# Reshaping a nanobody against a GNAT family N-acetyltransferase

The target was a GNAT family N-acetyltransferase from Bacilli.

Target sequence: MIDIKKTDELTPQELVTIFKERTKVFVVEQTCYYQEVDDDDYHCFHVRLLNDQTNELMAYSRIMQKDGYVTFGRVLVVERFRKQGLGKQLLSAVLAFIAANFPGQDVEIEAQAHLTKFYGSFGFKQTSEVYLLDNIPHCQMRLTAANI

Starting nanobody sequence: EVQLVESGGGVVQPGGSLRLSCAASGFTFPALVMYWYRQAAGIERELIASIWYAGFTEYVKSVKGRFTISRDNSENTMYLQMNSLRAEDTGLYYCAKNVFTVRGGTYTARKSDLYWGQGTLVTVSS

Backbone model:
């Protein structure tokens, strides 16, 4: 099941689950200290892949409109569900949602450098050199509206 | 109203080719996943191929390498190129897409909730 909600449409339990899985991946697994839950979480769309039988969170991303472009981040697949193609399913859902709700806007992301081939398979092009963000190598990538 | 209209079915000899089309209309949200199913006489509909919005494809073993699914998101159209056709490929071919429900700012799609076309008949003569 694929579910997309604004923050105020989520239950407290759903939101706690999202933040639990995000902090487990982006803070604990990556051993990176930063403000993982931030102000964008008030005004974003939460994309969730849920197990049809158990309703467990399997994969997640958030979508945010910025000034003149759309972005997404916090792309994760829950560890026990990895290597099952869920990342591709998640990104397909994200791009379908963006095409429907933000037509004509480019998508710009800050990608971890080791994922540039993954995002490239969706048509994203690298637009910066590699830099450190929270001590993790990143680069900027863009998907133009015509290619979504 | 959502409509799915299949076309391109017909009679073909074994080893021949056909190209099926599915034109989708009456919806404002792009299909997240589109499917081809087929139904032989006396058998339940079987999923044979799927294609995601971003172009990723999945095939059942019996058609992999012979059939190619594709989609044109700008035209809301899906295709099935069928090559090296066999007698066992005879059946009614259905296009399907997932239902995407929008309610109170919530967007939900279940894989089991499908809109169906009426089908197009493929006969491989032997």
């Amino acid at each position: 099941m694929i579910d997309i909600k604004k923050t105020d449409e989520l239950t407290p339990q759903e939101l706690v689950t999202i933040f639990k899985e995000r902090t487990k991946v982006f803070v604990v697994e990556q051993t990176c200290y930063y403000q993982e839950v931030d102000d964008d979480d008030y005004h974003c769309f939460h994309v969730r892949l849920l197990n049809d039988q158990t309703n467990e969170l399997m994969a997640y991303s958030r979508i945010m409109q910025k000034d003149g472009y759309v972005t997404f981040g916090r792309v994760l697949v829950v560890e026990r569900f990895r290597k099952q193609g869920l990342g591709k399913q998640l990104l397909s859902a994200v791009l379908a949602f963006i095409a429907a709700n933000f037509p004509g806007q480019d998508v710009e992301i800050e990608a971890q450098a080791h994922l540039t081939k993954f995002y490239g398979s969706f048509g994203f092009k690298q637009t910066s050199e590699v830099y450190l963000l929270d001590n993790i190598p990143h680069c900027q990538m863009r998907l133009t509206a015509a290619n979504i | 109203e959502v409509q799915l209209v299949e076309s391109g079915g017909g009679v073909v000899q074994p080893g021949g080719s056909l190209r099926l089309s599915c034109a989708a209309s009456g919806f404002t949200f792009p299909a997240l996943v589109m499917y081809w199913y087929r139904q032989a006489a006396g058998i339940e509909r079987e999923l044979i191929a799927s294609i995601w919005y971003a172009g990723f494809t999945e095939y059942v073993k019996s058609v992999k390498g012979r059939f190619t699914i594709s989609r044109d998101n700008s035209e809301n159209t899906m295709y099935l190129q069928m090559n090296s056709l066999r007698a066992e490929d005879t059946g009614l071919y259905y296009c399907a897409k997932n239902v995407f429900t929008v309610r109170g700012g919530t967007y939900t799609a279940r894989k089991s909730d499908l809109y169906w076309g009426q089908g197009t008949l493929v006969t491989v003569s032997s």

However plausible they seem, the structures and binding effects described here were computed, not measured.

## Round 1: Y53R

Swapping Y53R into CDR2 sent computed binding sharply down. The nanobody's Tyr53 had rested against target Leu95 and Ala96, its backbone hydrogen-bonded to target Ser92. The variant had no reliable pose, possibly because charged arginine suited this nonpolar helix surface poorly. The starting sequence remained the working design.

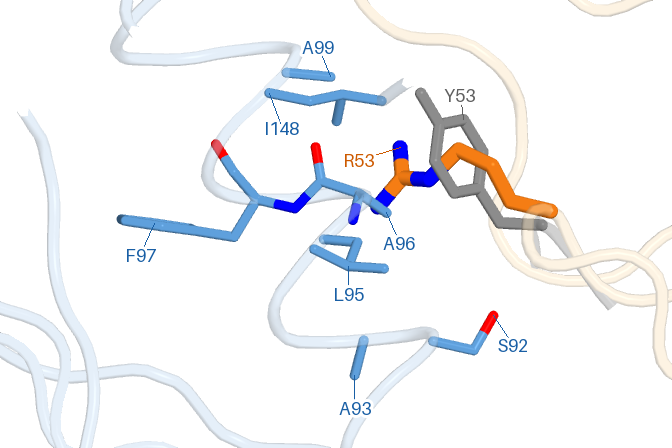
Y53R overlaid on the earlier pose, with the old side chain gray, the new one orange, and target residues including Ser92, Leu95 and Ala96 blue. Each close-up shows one of several predicted models, with close polar atoms joined by dashes; a bond that most other predictions lack is treated as absent in the text.

## Round 2: G105K

With G105K in CDR3, computed binding held about level. Gly105 had only grazed target Ile4, whereas lysine reached target Phe45 and Asn101. Touching more surface brought no clear benefit, and the swap was dropped.

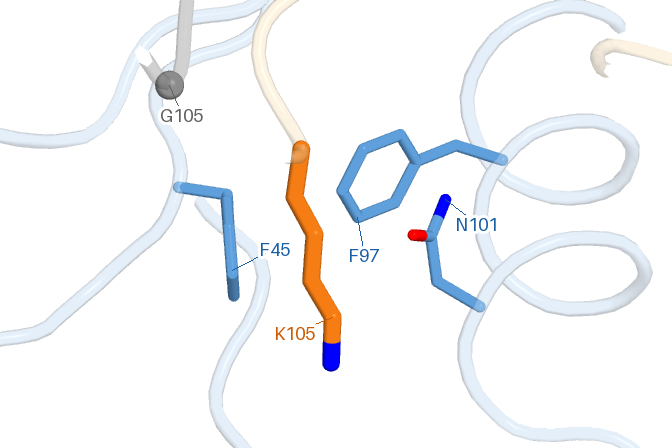
G105K near target Phe45, Phe97 and Asn101, with the old binder overlaid on the new pose.

## Round 3: Y107L

Computed binding went down with Y107L in CDR3. Leucine preserved the backbone hydrogen bond to target Ile4 and the packing against target Ile4 and Phe97, but lost tyrosine's hydrogen bond to target Asn101. That bond, or the broader ring, probably mattered. Tyr107 stayed.

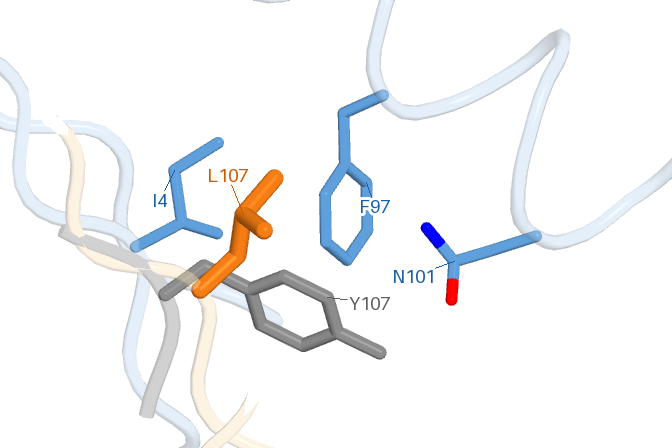
Y107L beside target Ile4, Phe97 and Asn101.

## Round 4: G105T

The CDR3 swap G105T moved computed binding up. Where glycine had made almost no contact, threonine lay against target Lys6 and Phe45 and hydrogen-bonded to target Glu9. Since lysine had also reached Phe45 without benefit, the hydroxyl's bond to Glu9 or the Lys6 contact seemed the likelier cause. Thr105 entered the working design.

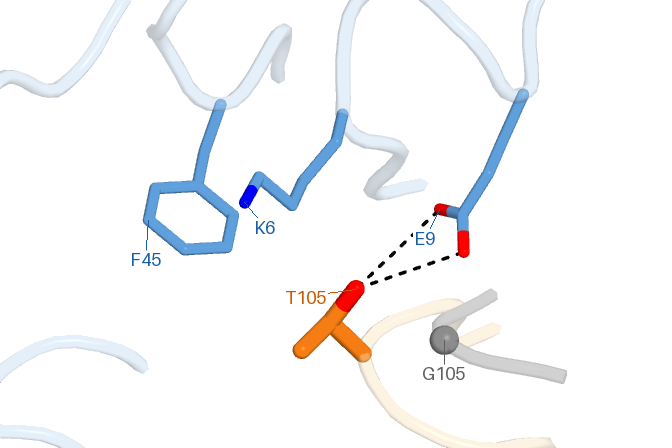
G105T beside target Lys6, Glu9 and Phe45.

## Round 5: Y53L

Y53L in CDR2 drove computed binding far down. In the working design, Tyr53 touched target Leu95, Ala96 and now Ile148, also hydrogen-bonding to the Ile148 backbone. Leucine kept only Ala96. Elsewhere, binder Ala54 lost its hold on target Ser92, and binder Thr108 its bond to target Asp3. Hydrophobicity alone apparently could not replace tyrosine's reach and hydroxyl.

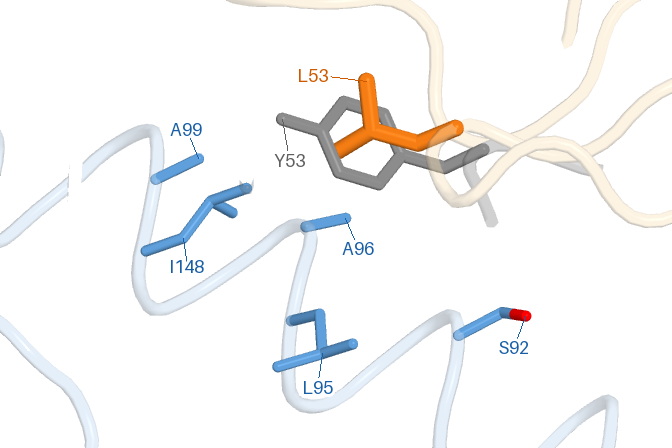
Y53L with target Ser92, Leu95, Ala96 and Ile148.

## Round 6: F29I and L32V

Pairing F29I with L32V in CDR1 brought computed binding down steeply. Binder Phe29 had covered target Ala96, Phe97 and Ala100, while binder Leu32 sat among target Ile2, Ser92 and Ala93. The smaller replacements may have left gaps, but no dependable pose emerged, and neither swap could be blamed separately.

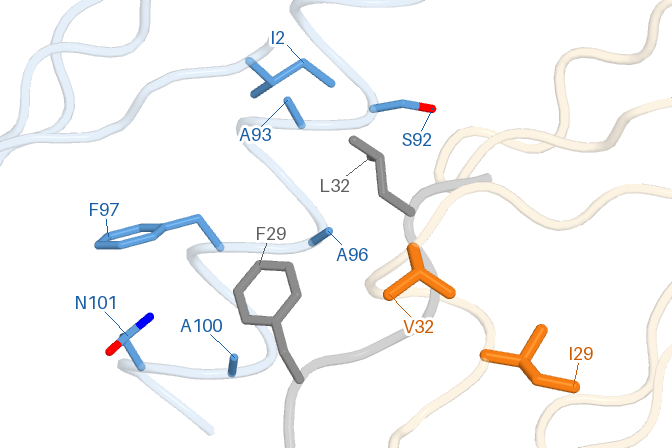
F29I and L32V overlaid on the earlier pose, near target Ile2, Ala93, Phe97 and Ala100.

## Round 7: L32Y

After L32Y in CDR1, computed binding went a long way down. Leucine had fitted between target Ile2, Ser92 and Ala93, and the tyrosine variant could not be placed with confidence. A bulky ring with a polar tip was probably too much for that space.

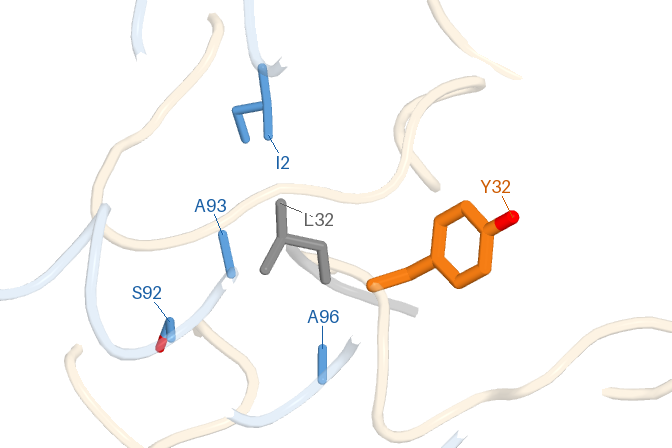
L32Y overlaid on the earlier pose, near target Ile2, Ser92 and Ala93.

## Round 8: F56Y

F56Y in CDR2 left computed binding essentially unchanged. The ring stayed against target Lys88 and exchanged target Phe122 for Gln89. The added hydroxyl appeared tolerable but offered no advantage, so the working design kept Phe56.

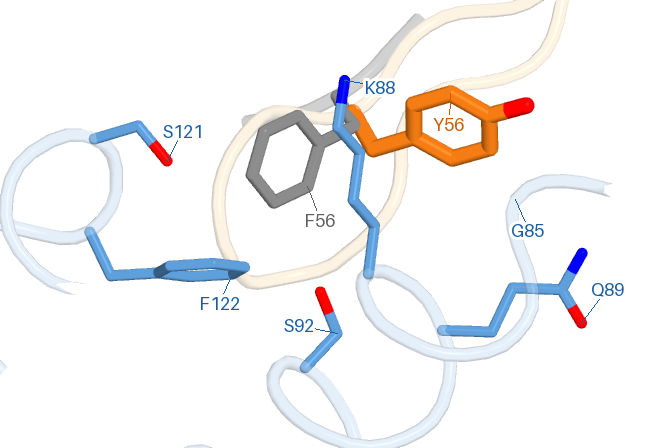
F56Y among target Lys88, Gln89 and Phe122.

## Round 9: Y53N

Computed binding went down heavily with Y53N in CDR2, and no trustworthy pose remained. Asparagine can form hydrogen bonds, but it was presumably too short and polar to reproduce tyrosine's coverage of target Leu95, Ala96 and Ile148.

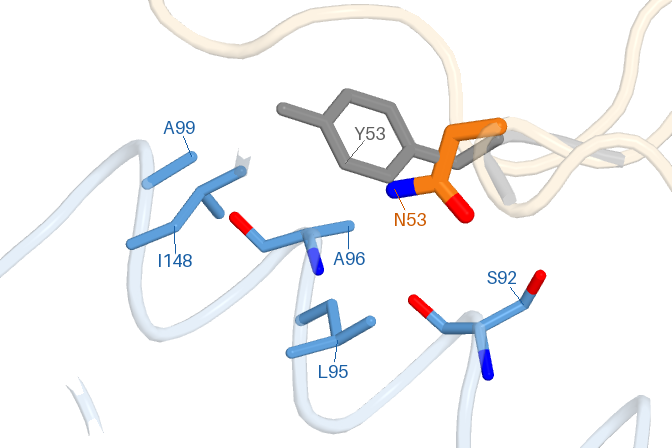
Y53N overlaid on the earlier pose, near target Leu95, Ala96 and Ile148.

## Round 10: L32D and F56Y

Together, L32D in CDR1 and F56Y in CDR2 pushed computed binding far down, leaving the pose uncertain. Because F56Y alone had been neutral, suspicion fell on Asp32. Burying a carboxylate where leucine had met target Ile2, Ser92 and Ala93 would mean stripping water from a charge with little compensation.

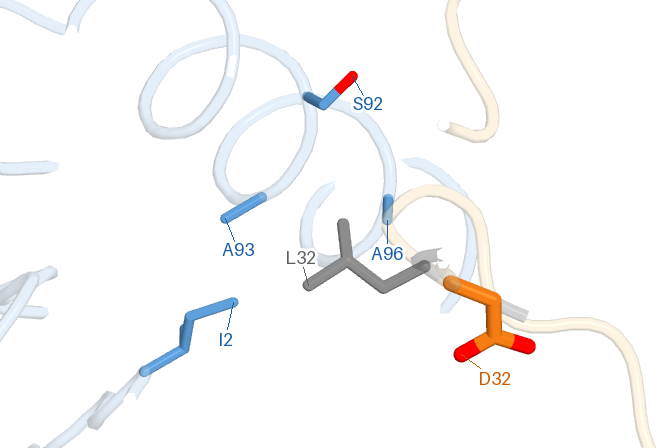
L32D overlaid on the earlier pose, near target Ile2, Ser92 and Ala93.

## Round 11: F56W

The CDR2 swap F56W took computed binding down. Tryptophan retained target Lys88 and Phe122 and added Ser121, yet binder Thr108 lost its hydrogen bond to target Asp3. The larger ring may have shifted how the whole nanobody sat.

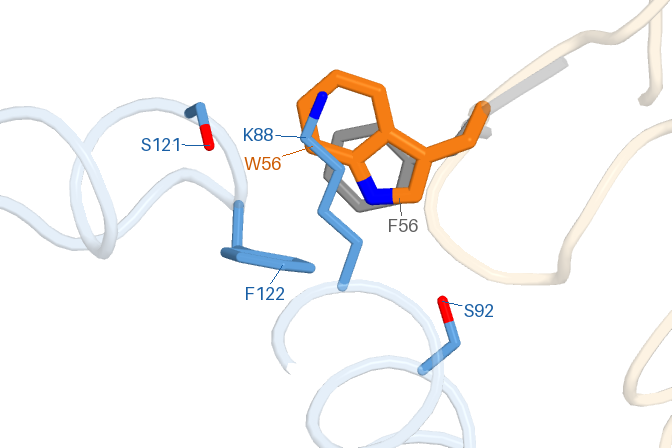
F56W among target Lys88, Ser121 and Phe122.

## Round 12: Y107L

Repeated on the working design containing Thr105, Y107L sent computed binding sharply down. The backbone bond to target Ile4 survived, but packing against target Ile4 and Phe97 vanished along with the bond to target Asn101. Binder Tyr53 also lost its packing against target Ile148. The penalty exceeded that in round 3, suggesting that a swap's cost depended on the surrounding loop.

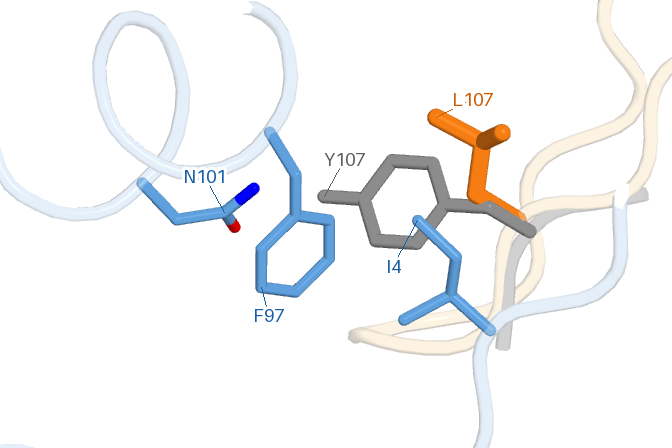
Y107L with target Ile4, Phe97 and Asn101.

## Round 13: T108K

Computed binding stayed roughly steady with T108K in CDR3. Threonine had touched target Met1 and hydrogen-bonded to target Asp3, while lysine merely brushed target Met1, Ile2 and Asp3. Threonine's contacts therefore looked dispensable, and a nearby opposite charge did not guarantee a salt bridge. Thr108 was retained.

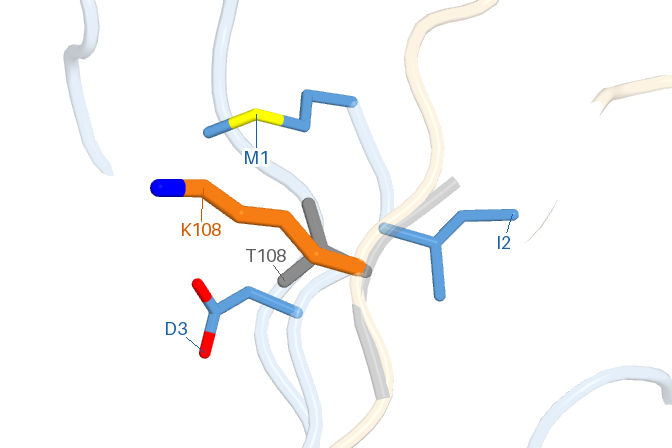
T108K beside target Met1, Ile2 and Asp3.

## Round 14: Y53D and A54N

With Y53D and A54N in CDR2, computed binding went down drastically and the pose became unreliable. Binder Tyr53 had spanned target Leu95, Ala96 and Ile148, and binder Ala54 had nestled against target Ser92 and Phe122. Losing tyrosine could have sufficed, given earlier rounds, but asparagine's share was unknown.

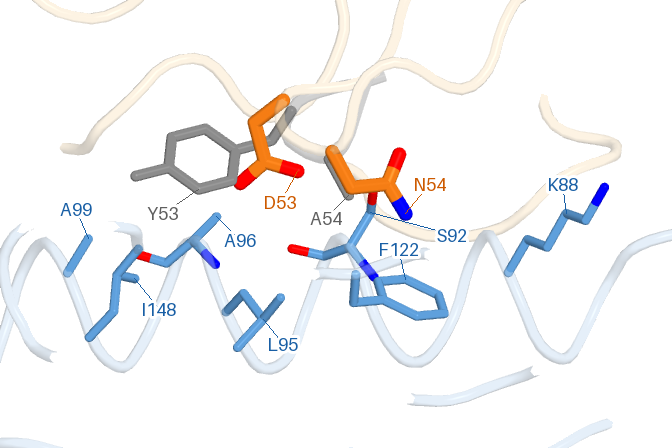
Y53D and A54N overlaid on the earlier pose, near target Ser92, Leu95, Phe122 and Ile148.

## Round 15: Y53P and T105S

Combining Y53P in CDR2 with T105S in CDR3 forced computed binding far down. No convincing pose showed whether serine kept threonine's bond to target Glu9. Proline removed the ring that had met target Leu95, Ala96 and Ile148 and may have distorted the loop, although the two effects were not separated.

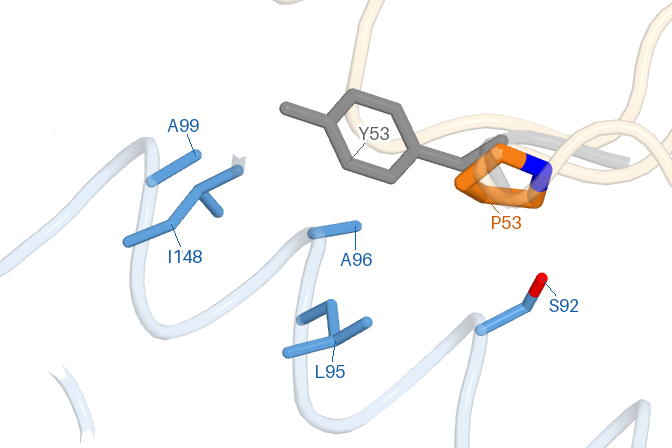
Y53P overlaid on the earlier pose, near target Leu95, Ala96 and Ile148.

## Round 16: F29R

Computed binding went up with F29R in CDR1. Phenylalanine had lain against target Ala96, Phe97 and Ala100, whereas arginine found no consistent partner. Meanwhile, binder Phe100 gained packing against target Ile2 and Ile4, binder Leu32 lost target Ser92, and binder Thr108 lost its bond to target Asp3. Arginine's own contacts did not explain the gain, though a resettling of CDR3 might have. Arg29 joined the working design.

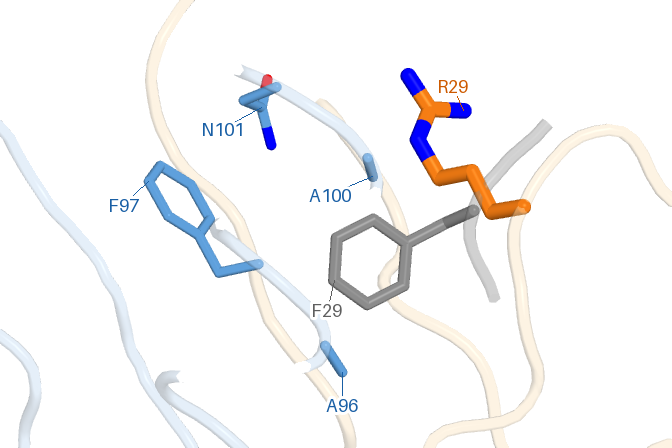
F29R near target Ala96, Phe97, Ala100 and Asn101.

## Round 17: A54G and F100W

A54G in CDR2 and F100W in CDR3 together moved computed binding up. Glycine gave up alanine's packing and backbone bond at target Ser92 and only skimmed target Ser121 and Phe122. Tryptophan rested on target Ile2, where phenylalanine had also reached Ile4 and Phe97. Elsewhere, binder Leu32 and Tyr53 gained packing against target Ser92, as did binder Thr108 against target Asp3. The interface may have seated better overall, but neither swap could be credited alone. Both were kept.

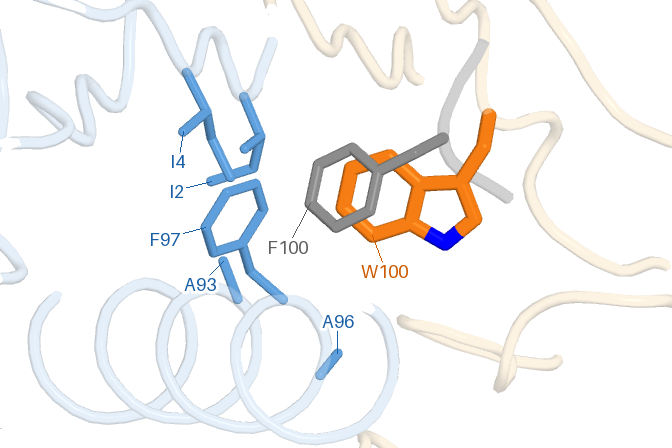
F100W near target Ile2, Ile4 and Phe97.

## The resulting design

The best design carried F29R, A54G, F100W and G105T, with computed binding far above the start. In its confidently modelled interface, binder Arg29 now hydrogen-bonded to target Asn101, and binder Thr105 and Thr106 both bonded to target Glu9.

Final nanobody sequence: EVQLVESGGGVVQPGGSLRLSCAASGFTRPALVMYWYRQAAGIERELIASIWYGGFTEYVKSVKGRFTISRDNSENTMYLQMNSLRAEDTGLYYCAKNVWTVRGTTYTARKSDLYWGQGTLVTVSS

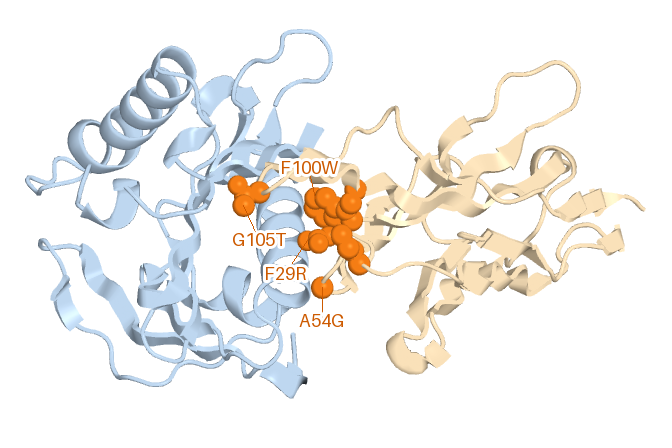
The final complex, with the target pale blue, the binder pale orange and the side chains that differ from the start as orange spheres.

## What the predictions favored

Against the target's helical surface around Ser92, the predictions favored binder Tyr53, with its ring and hydroxyl, and binder Leu32, a medium-sized nonpolar side chain. At binder position 56, phenylalanine or tyrosine suited better than tryptophan.

Along the target's N-terminal strand, binder Tyr107 and Ala109 supplied backbone pairing, and tyrosine was preferred to leucine at 107, probably for its ring and its bond to target Asn101. Binder position 105 favored threonine within reach of target Glu9, while 108 tolerated lysine. Binder Arg29 was favored, as were Gly54 and Trp100 as a pair. Binder Pro30, Trp52, Thr106, Ala109 and Arg110 made contacts but were never varied.

The predictions argued against replacing Tyr53, shrinking Tyr107 to leucine, or putting bulk or negative charge at position 32 of the binder. They also gave no automatic reward for extra contacts, so each swap was best judged across the whole interface.